Side-chain substitutions in a nanobody designed against Immunity protein 22

The target was Immunity protein 22 from Gimesia, or possibly one domain of it: MRFETDGKISLWLFQETADEDLDDDILKTQFGITTYDEDMLEVGGSDEWKMTPLRKVFEPMSYSASWVEDALASAKELGIKKCRRAFLILNFAYDPQKVQNPLPADPVFLGVFDYADDD

The starting nanobody, numbered sequentially along its chain, was: QVQLVESGGGVVQPGRSLRLSCAASGFYAGLYSMGWYRQAPGKQRELVASIRNLRGRTNYADSVKGRFTISRDNSKNTMYLQMNSLKPEDTAVYYCAKVLPGSSSIPAFYWGQGTQVTVSS

The two are predicted to dock like this:
Amino acid sequence: MRFETDGKISLWLFQETADEDLDDDILKTQFGITTYDEDMLEVGGSDEWKMTPLRKVFEPMSYSASWVEDALASAKELGIKKCRRAFLILNFAYDPQKVQNPLPADPVFLGVFDYADDD
Amino acid sequence: QVQLVESGGGVVQPGRSLRLSCAASGFYAGLYSMGWYRQAPGKQRELVASIRNLRGRTNYADSVKGRFTISRDNSKNTMYLQMNSLKPEDTAVYYCAKVLPGSSSIPAFYWGQGTQVTVSS
Repeated sequence: MRFETDGKISLWLFQETADEDLDDDILKTQFGITTYDEDMLEVGGSDEWKMTPLRKVFEPMSYSASWVEDALASAKELGIKKCRRAFLILNFAYDPQKVQNPLPADPVFLGVFDYADDD
Repeated sequence: QVQLVESGGGVVQPGRSLRLSCAASGFYAGLYSMGWYRQAPGKQRELVASIRNLRGRTNYADSVKGRFTISRDNSKNTMYLQMNSLKPEDTAVYYCAKVLPGSSSIPAFYWGQGTQVTVSS
């Protein structure tokens, strides 16, 4: 399966408001991801789409103790301190250089991080 | 702080029903996959029912399919397990937890103290 990679997570950060009533798979429609295991997808954020500090968004997400500091360091290099939502795919190593689509400005692909089940 | 508090357990006769509640605080549980686990004496914790964050898709252990229903009320940040046609083998401590994606083992994330369900004649 394309991009499936044990021990990796892929993260995207939403910074603009989206219509919450839409059942839209933006990863398939805008990031050139033809298939992924939807049971591996997790979404973090607040119930009101508020810009929320990244640590608060990441803290409740799965395995976050093992990847949060790496994700925060990457976000700092991009000048990003807050988001409205974070999308996570477990066991997935997205590579934008292997897709032909122009990538959208939002959500931002933050990166690929190692995780561990050692909580 | 993140907390999950289970309630609604009790002692009931076989064939009766119970409704369990899981009140979440410190995070918005409606964004996450959540589930009910149970642990009988001397047994490992097992996933009983789960509900996915994006589409609300539910999954059930074979032993409870058709008898148990998981649901949630996002306005109350609360998840429920409706348990019908209870059997003695349903006797266990029931826990709500955040379901960790990609794990077939029992996740150790946001466990409460649990609520005892005892089904006995």

All structures and outcomes here were computed rather than measured, and real binding may differ.

The first step introduced V99P and S103G into CDR3 of the nanobody. The parent sequence had no reliable placement on the target, so neither original residue had assignable contacts. The pair was disfavored by the calculation. The variant could not be placed either, leaving no structural explanation.

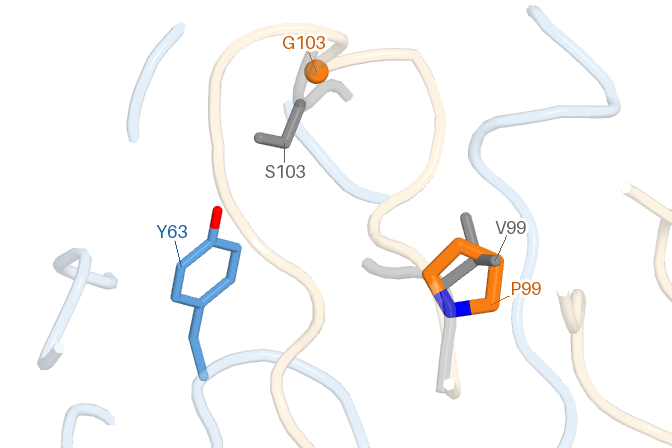
Substitutions V99P and S103G are shown with target Y63, with old side chains in gray, new ones in orange and the target in blue. In every panel, a dashed line is a polar contact in that particular model; a bond that most other predictions lack is treated as absent in the text.

The second step combined L31D in CDR1 with N53R in CDR2, replacing uncharged residues whose partners were unknown. The variant was less likely to bind, by the model, and the new charges produced no dependable binding mode.

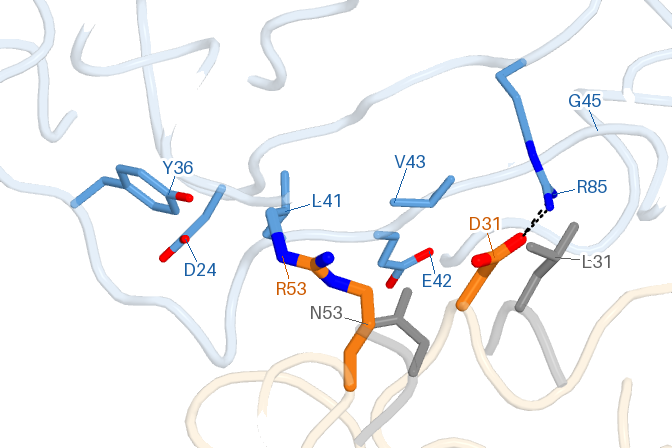
L31D and N53R are shown with target D24, Y36, L41, E42, V43, G45 and R85.

In the third step, L31E in CDR1 accompanied P101R in CDR3, again with no established contacts to begin from. The change was predicted to be deleterious, and the nanobody's position remained uncertain.

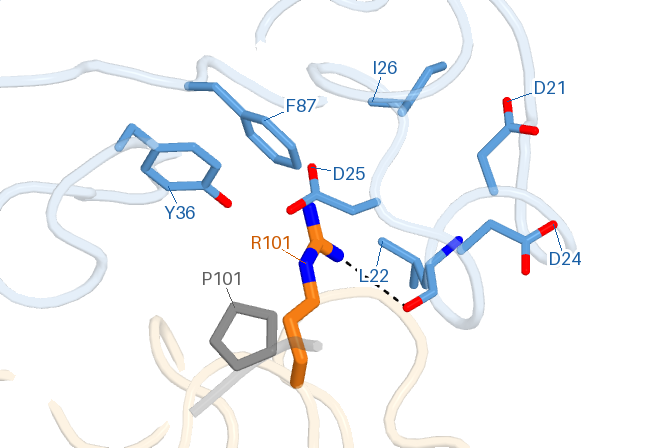
P101R is shown with target D21, D24, D25 and Y36, with the old binder superimposed on the new pose.

The fourth step, Y28H, put a smaller ring in place of a CDR1 tyrosine with undefined contacts. The calculation disfavored it and offered no trustworthy interface from which to infer why.

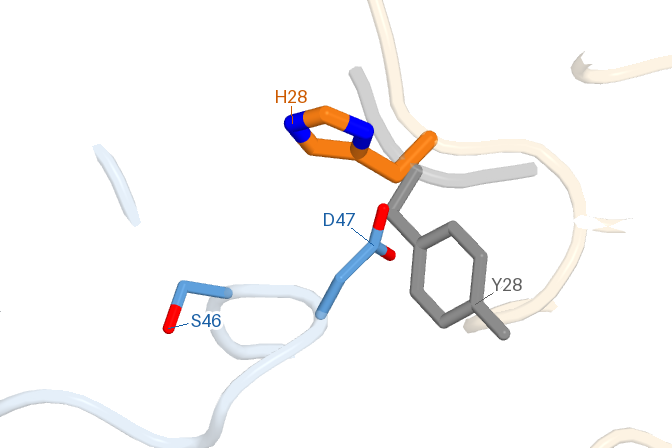
Y28H is shown with target S46 and D47.

The fifth step paired L31D in CDR1 with F109S in CDR3, removing hydrophobic side chains with no known partners. By the model, binding became less likely, and the complex was still poorly defined.

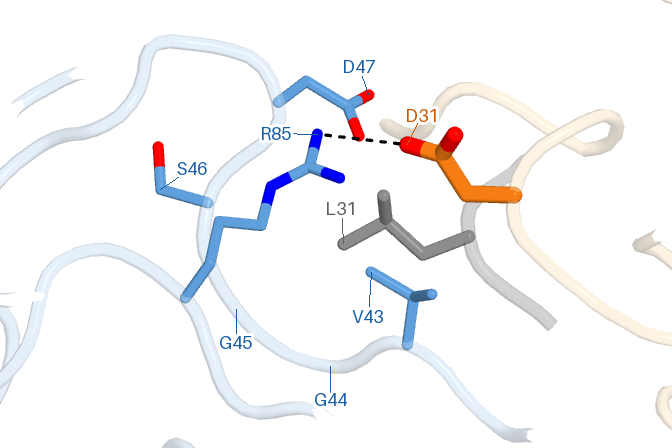
L31D is shown with target V43 to D47 and R85.

The sixth step, R52E, reversed the charge of a CDR2 residue whose contacts were also unresolved. It was predicted to be deleterious and gave no reliable placement. The starting nanobody thus remained the parent sequence.

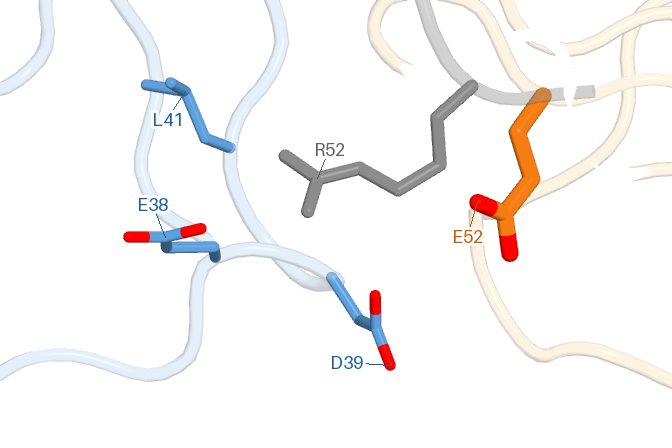
R52E is shown with target E38, D39 and L41.

The seventh step joined L31G in CDR1 to P107R in CDR3, where neither old residue had assignable contacts. The calculation strongly favored the pair, which was carried forward. An interface was now defined: the backbone of nanobody G31 hydrogen bonded to that of V43 in a target strand, and nanobody R107 formed a salt bridge with D117 in a target loop. Glycine may have let CDR1 approach the strand while arginine complemented an acidic surface, but their contributions could not be separated.

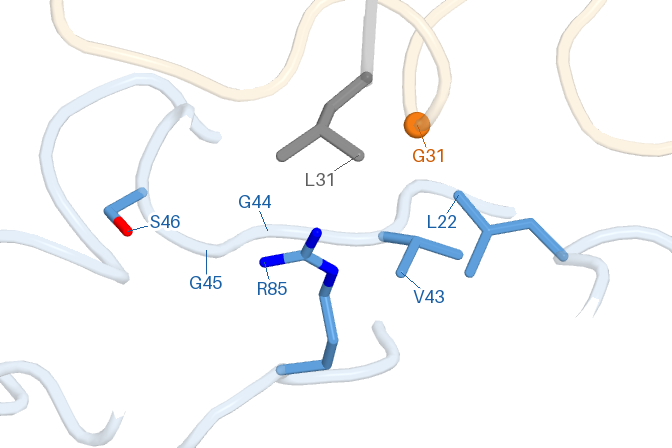
L31G is shown with target L22, V43 to S46 and R85.

The eighth step made F109D in CDR3, where the phenylalanine had no persistent contact with the target. The variant was more likely to bind, by the model, and became the parent sequence. The aspartate only grazed target P60, S62 and D119, but nanobody K98 gained a hydrogen bond to the backbone of target P60. The benefit may therefore have been indirect, perhaps through the conformation of CDR3.

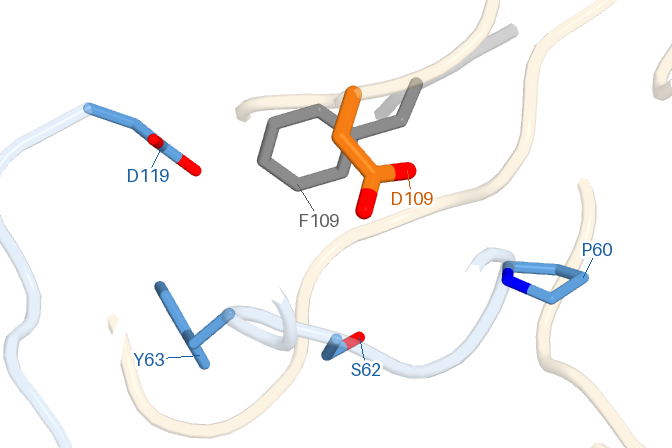
F109D is shown with target P60, S62, Y63 and D119.

The ninth step combined G31Q with R52E. In the parent sequence, the glycine made the backbone hydrogen bond to target V43, while the arginine lay against D39 in a target helix and formed a salt bridge with it. The pair was predicted to be strongly deleterious. The glutamine bonded to the backbone of target G45 instead, and the glutamate brought a like charge close to target D39. Nanobody Y28 lost its backbone bond to target G45, and nanobody R57 and K98 lost their salt bridges to target D39 and E42, respectively. Both displacement of CDR1 and charge repulsion were plausible causes.

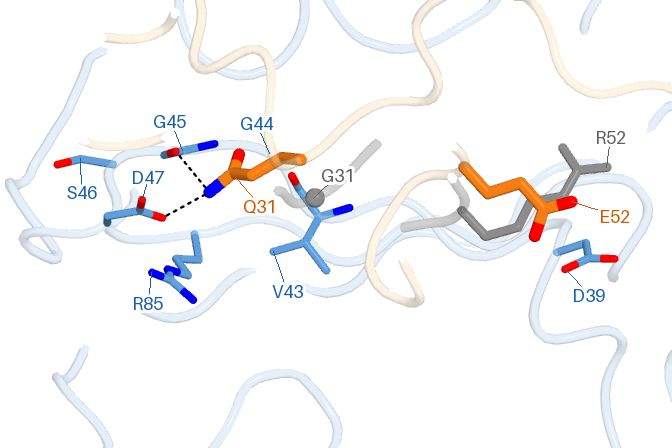
G31Q and R52E are shown with target D39, V43 to D47 and R85.

In the tenth step, D109Y replaced the CDR3 aspartate that skirted target P60, S62 and D119. The calculation disfavored it. The tyrosine only brushed target D119, and although nanobody Y28 gained contact with target V43, nanobody K98 lost its bond to the backbone of target P60. Both aromatic residues had now fared worse than aspartate, suggesting that a small polar side chain better suited this peripheral position.

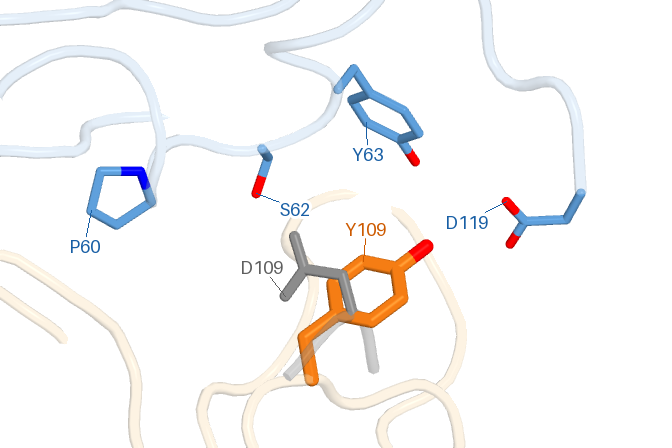
D109Y is shown with target P60, S62, Y63 and D119.

The eleventh step made N53D in CDR2 and L100M in CDR3. The asparagine had hydrogen bonded to the backbone of target L41, and the leucine had rested against target S62 and Y63. The pair was predicted to be neutral and was not retained. The aspartate touched target E38, close to the like charges of that residue and target D39, while the methionine kept only target Y63. Nanobody R52 lost its packing and salt bridge with target D39, and nanobody Y32 gained contact with target V43. These mostly adverse changes did not readily explain the neutral result.

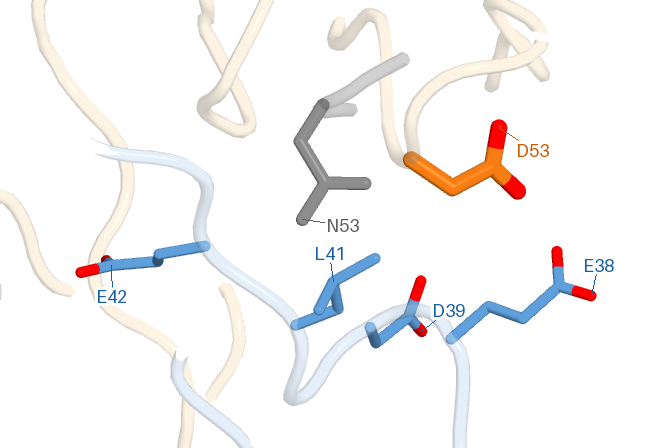
N53D is shown with target E38, D39, L41 and E42.

The twelfth step, G31Y, placed an aromatic ring on the CDR1 residue whose backbone paired with target V43. By the model, this variant was much less likely to bind. The tyrosine lay against target L22 and V43, but the backbone bond disappeared, as did that between nanobody Y28 and target G45. Nanobody L54 also lost contact with target V43, and nanobody K98 its salt bridge with target E42. Bulk here probably held CDR1 away from the target strand, a cost that new hydrophobic contacts did not repay.

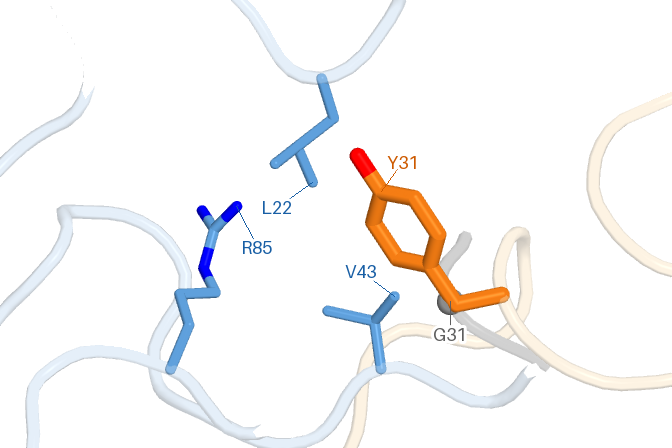
G31Y is shown with target L22, V43 and R85.

The thirteenth step was K98T in CDR3. The lysine had formed a salt bridge with target E42 and hydrogen bonds with target S62 and the backbone of target P60. The substitution was strongly disfavored by the calculation. Threonine made no lasting contact with the target, and nanobody F27 parted from target P60. A short, uncharged side chain presumably could neither reach these partners nor complement the glutamate.

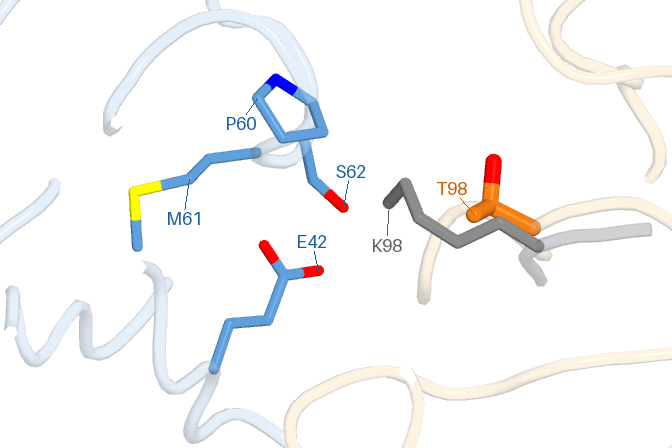
K98T is shown with target E42, P60, M61 and S62.

The fourteenth step combined K98Y, at the same lysine, with P101H. The CDR3 proline had nestled against target M40, S62 and L90, with its backbone hydrogen bonded to target Y63. The predicted effect was strongly deleterious, and the nanobody could no longer be placed reliably. Loss of the lysine's charge may have been enough to explain the decline, so the cost of the histidine remained unknown.

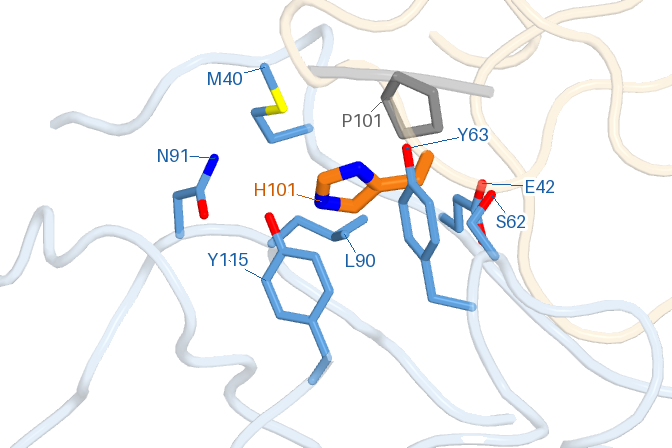
P101H is shown with target M40, E42, S62, Y63 and L90, with the variant superimposed on the earlier design's pose.

In the fifteenth step, R107K exchanged the CDR3 arginine that formed a salt bridge with target D117. The variant was about as likely to bind, by the model, and the parent sequence was kept. The lysine paired with target D117 and D119, nanobody R55 gained a salt bridge with target D25, and nanobody L54 lost contact with target L41. Positive charge seemed to matter more here than the group that carried it.

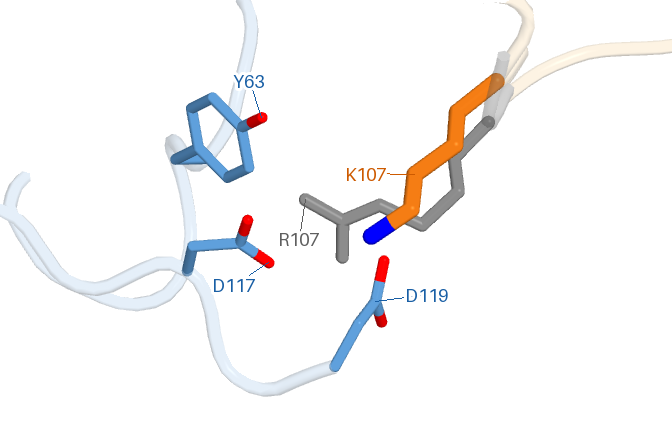
R107K is shown with target Y63, D117 and D119.

The sixteenth step made L100M alone, at the leucine lying against target S62 and Y63. The calculation neither favored nor disfavored it, and leucine stayed. Methionine again touched only target Y63, suggesting that either hydrophobic side chain served against this ring. The result also implied that N53D had been roughly neutral in the eleventh step.

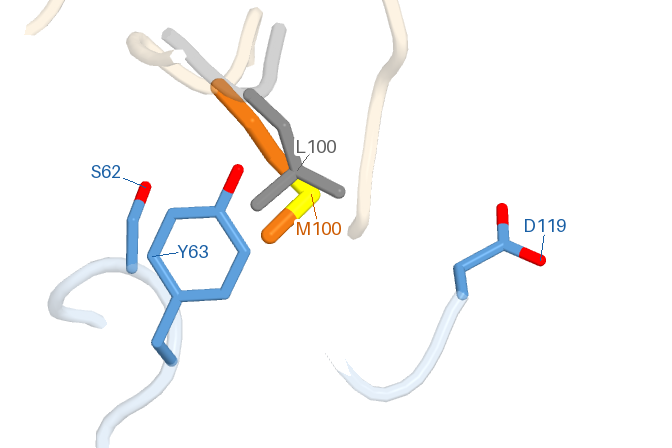
L100M is shown with target S62, Y63 and D119.

The seventeenth step paired Y32F in CDR1 with I106T in CDR3. The tyrosine had contacted target E42, P60 and M61, whereas the isoleucine had no consistent partner. The pair was predicted to be neutral and was set aside. Phenylalanine kept the ring's contacts and added target V43 and G44, while nanobody L54 lost contact with target V43. The threonine likewise found no steady partner. The tyrosine hydroxyl thus appeared dispensable.

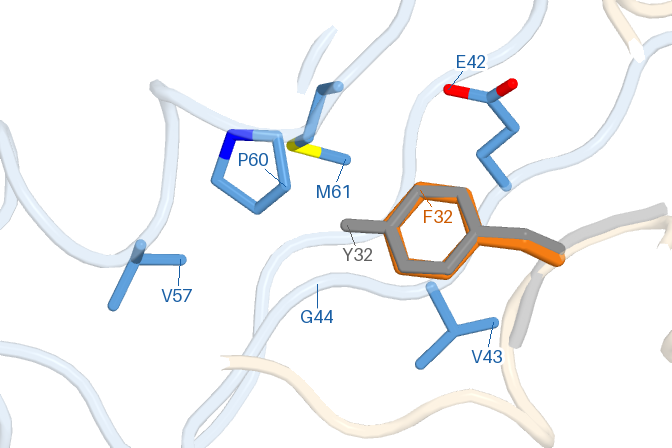
Y32F is shown with target E42, V43, G44, V57, P60 and M61.

The eighteenth step combined N53S in CDR2 with Y110I in CDR3. The asparagine had bonded to the backbone of target L41, and the tyrosine had rested on target P60 while hydrogen bonding to the backbone of target E59. The pair was predicted to be beneficial and was retained. Serine preserved the bond to target L41, and isoleucine kept only the contact with target P60. Nanobody R52 gained packing and a salt bridge with target E38, although nanobody R57 lost its salt bridge with target D39 and nanobody K98 its bond to target P60. The smaller serine may have made room for the neighboring arginine, but neither substitution was tested alone.

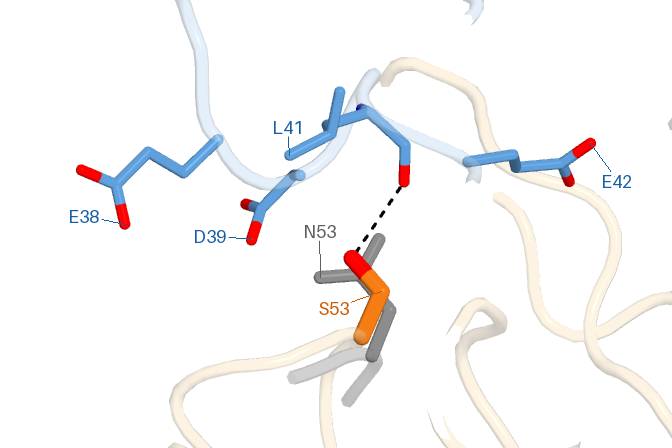
N53S is shown with target E38, D39, L41 and E42.

The best design carried L31G, N53S, P107R, F109D and Y110I. It had a confidently predicted interface and was, by the model, far more likely to bind than the starting nanobody. Its sequence was: QVQLVESGGGVVQPGRSLRLSCAASGFYAGGYSMGWYRQAPGKQRELVASIRSLRGRTNYADSVKGRFTISRDNSKNTMYLQMNSLKPEDTAVYYCAKVLPGSSSIRADIWGQGTQVTVSS

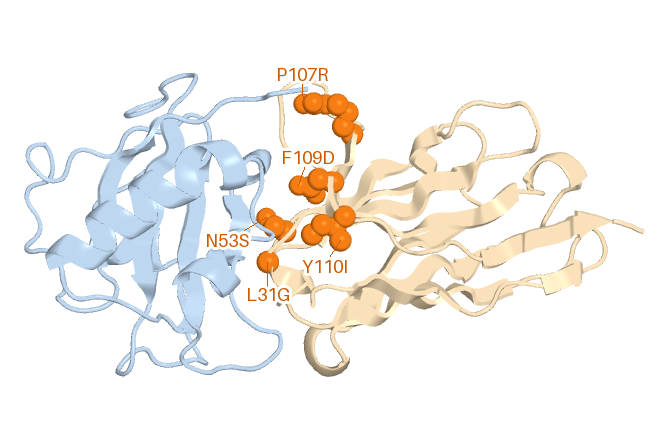
The whole final complex is shown with the target in pale blue, the nanobody in pale orange and the side chains that differ from the start as orange spheres.

Taken together, the predictions favored a binder that hydrogen bonded to the target backbone from L41 to G45 and met the surrounding acidic residues with positive charges. The clearest preferences in the nanobody were glycine at position 31, which apparently allowed close backbone pairing, and lysine at 98, which reached target E42 and S62. Arginine or lysine at nanobody position 107 suited target D117 and D119. In CDR2, R52 engaged target E38 and D39, R55 engaged target Y36 and E38, and the small polar S53 bonded to the backbone of target L41.

Nonpolar contacts completed the modelled interface. Either tyrosine or phenylalanine at nanobody position 32 lay against target E42, P60 and M61, and leucine or methionine at 100 met target Y63. Nanobody P101 fitted against target M40 and L90, nanobody L54 covered target L41 and V43, and nanobody V2, F27 and I110 gathered around target P60, although none of these was varied alone. At nanobody position 109, aspartate was preferred to an aromatic ring. The predictions argued against acidic residues at nanobody position 52, as far as glutamate tested this, and most clearly against adding bulk at 31 or removing the long, positive side chain at 98.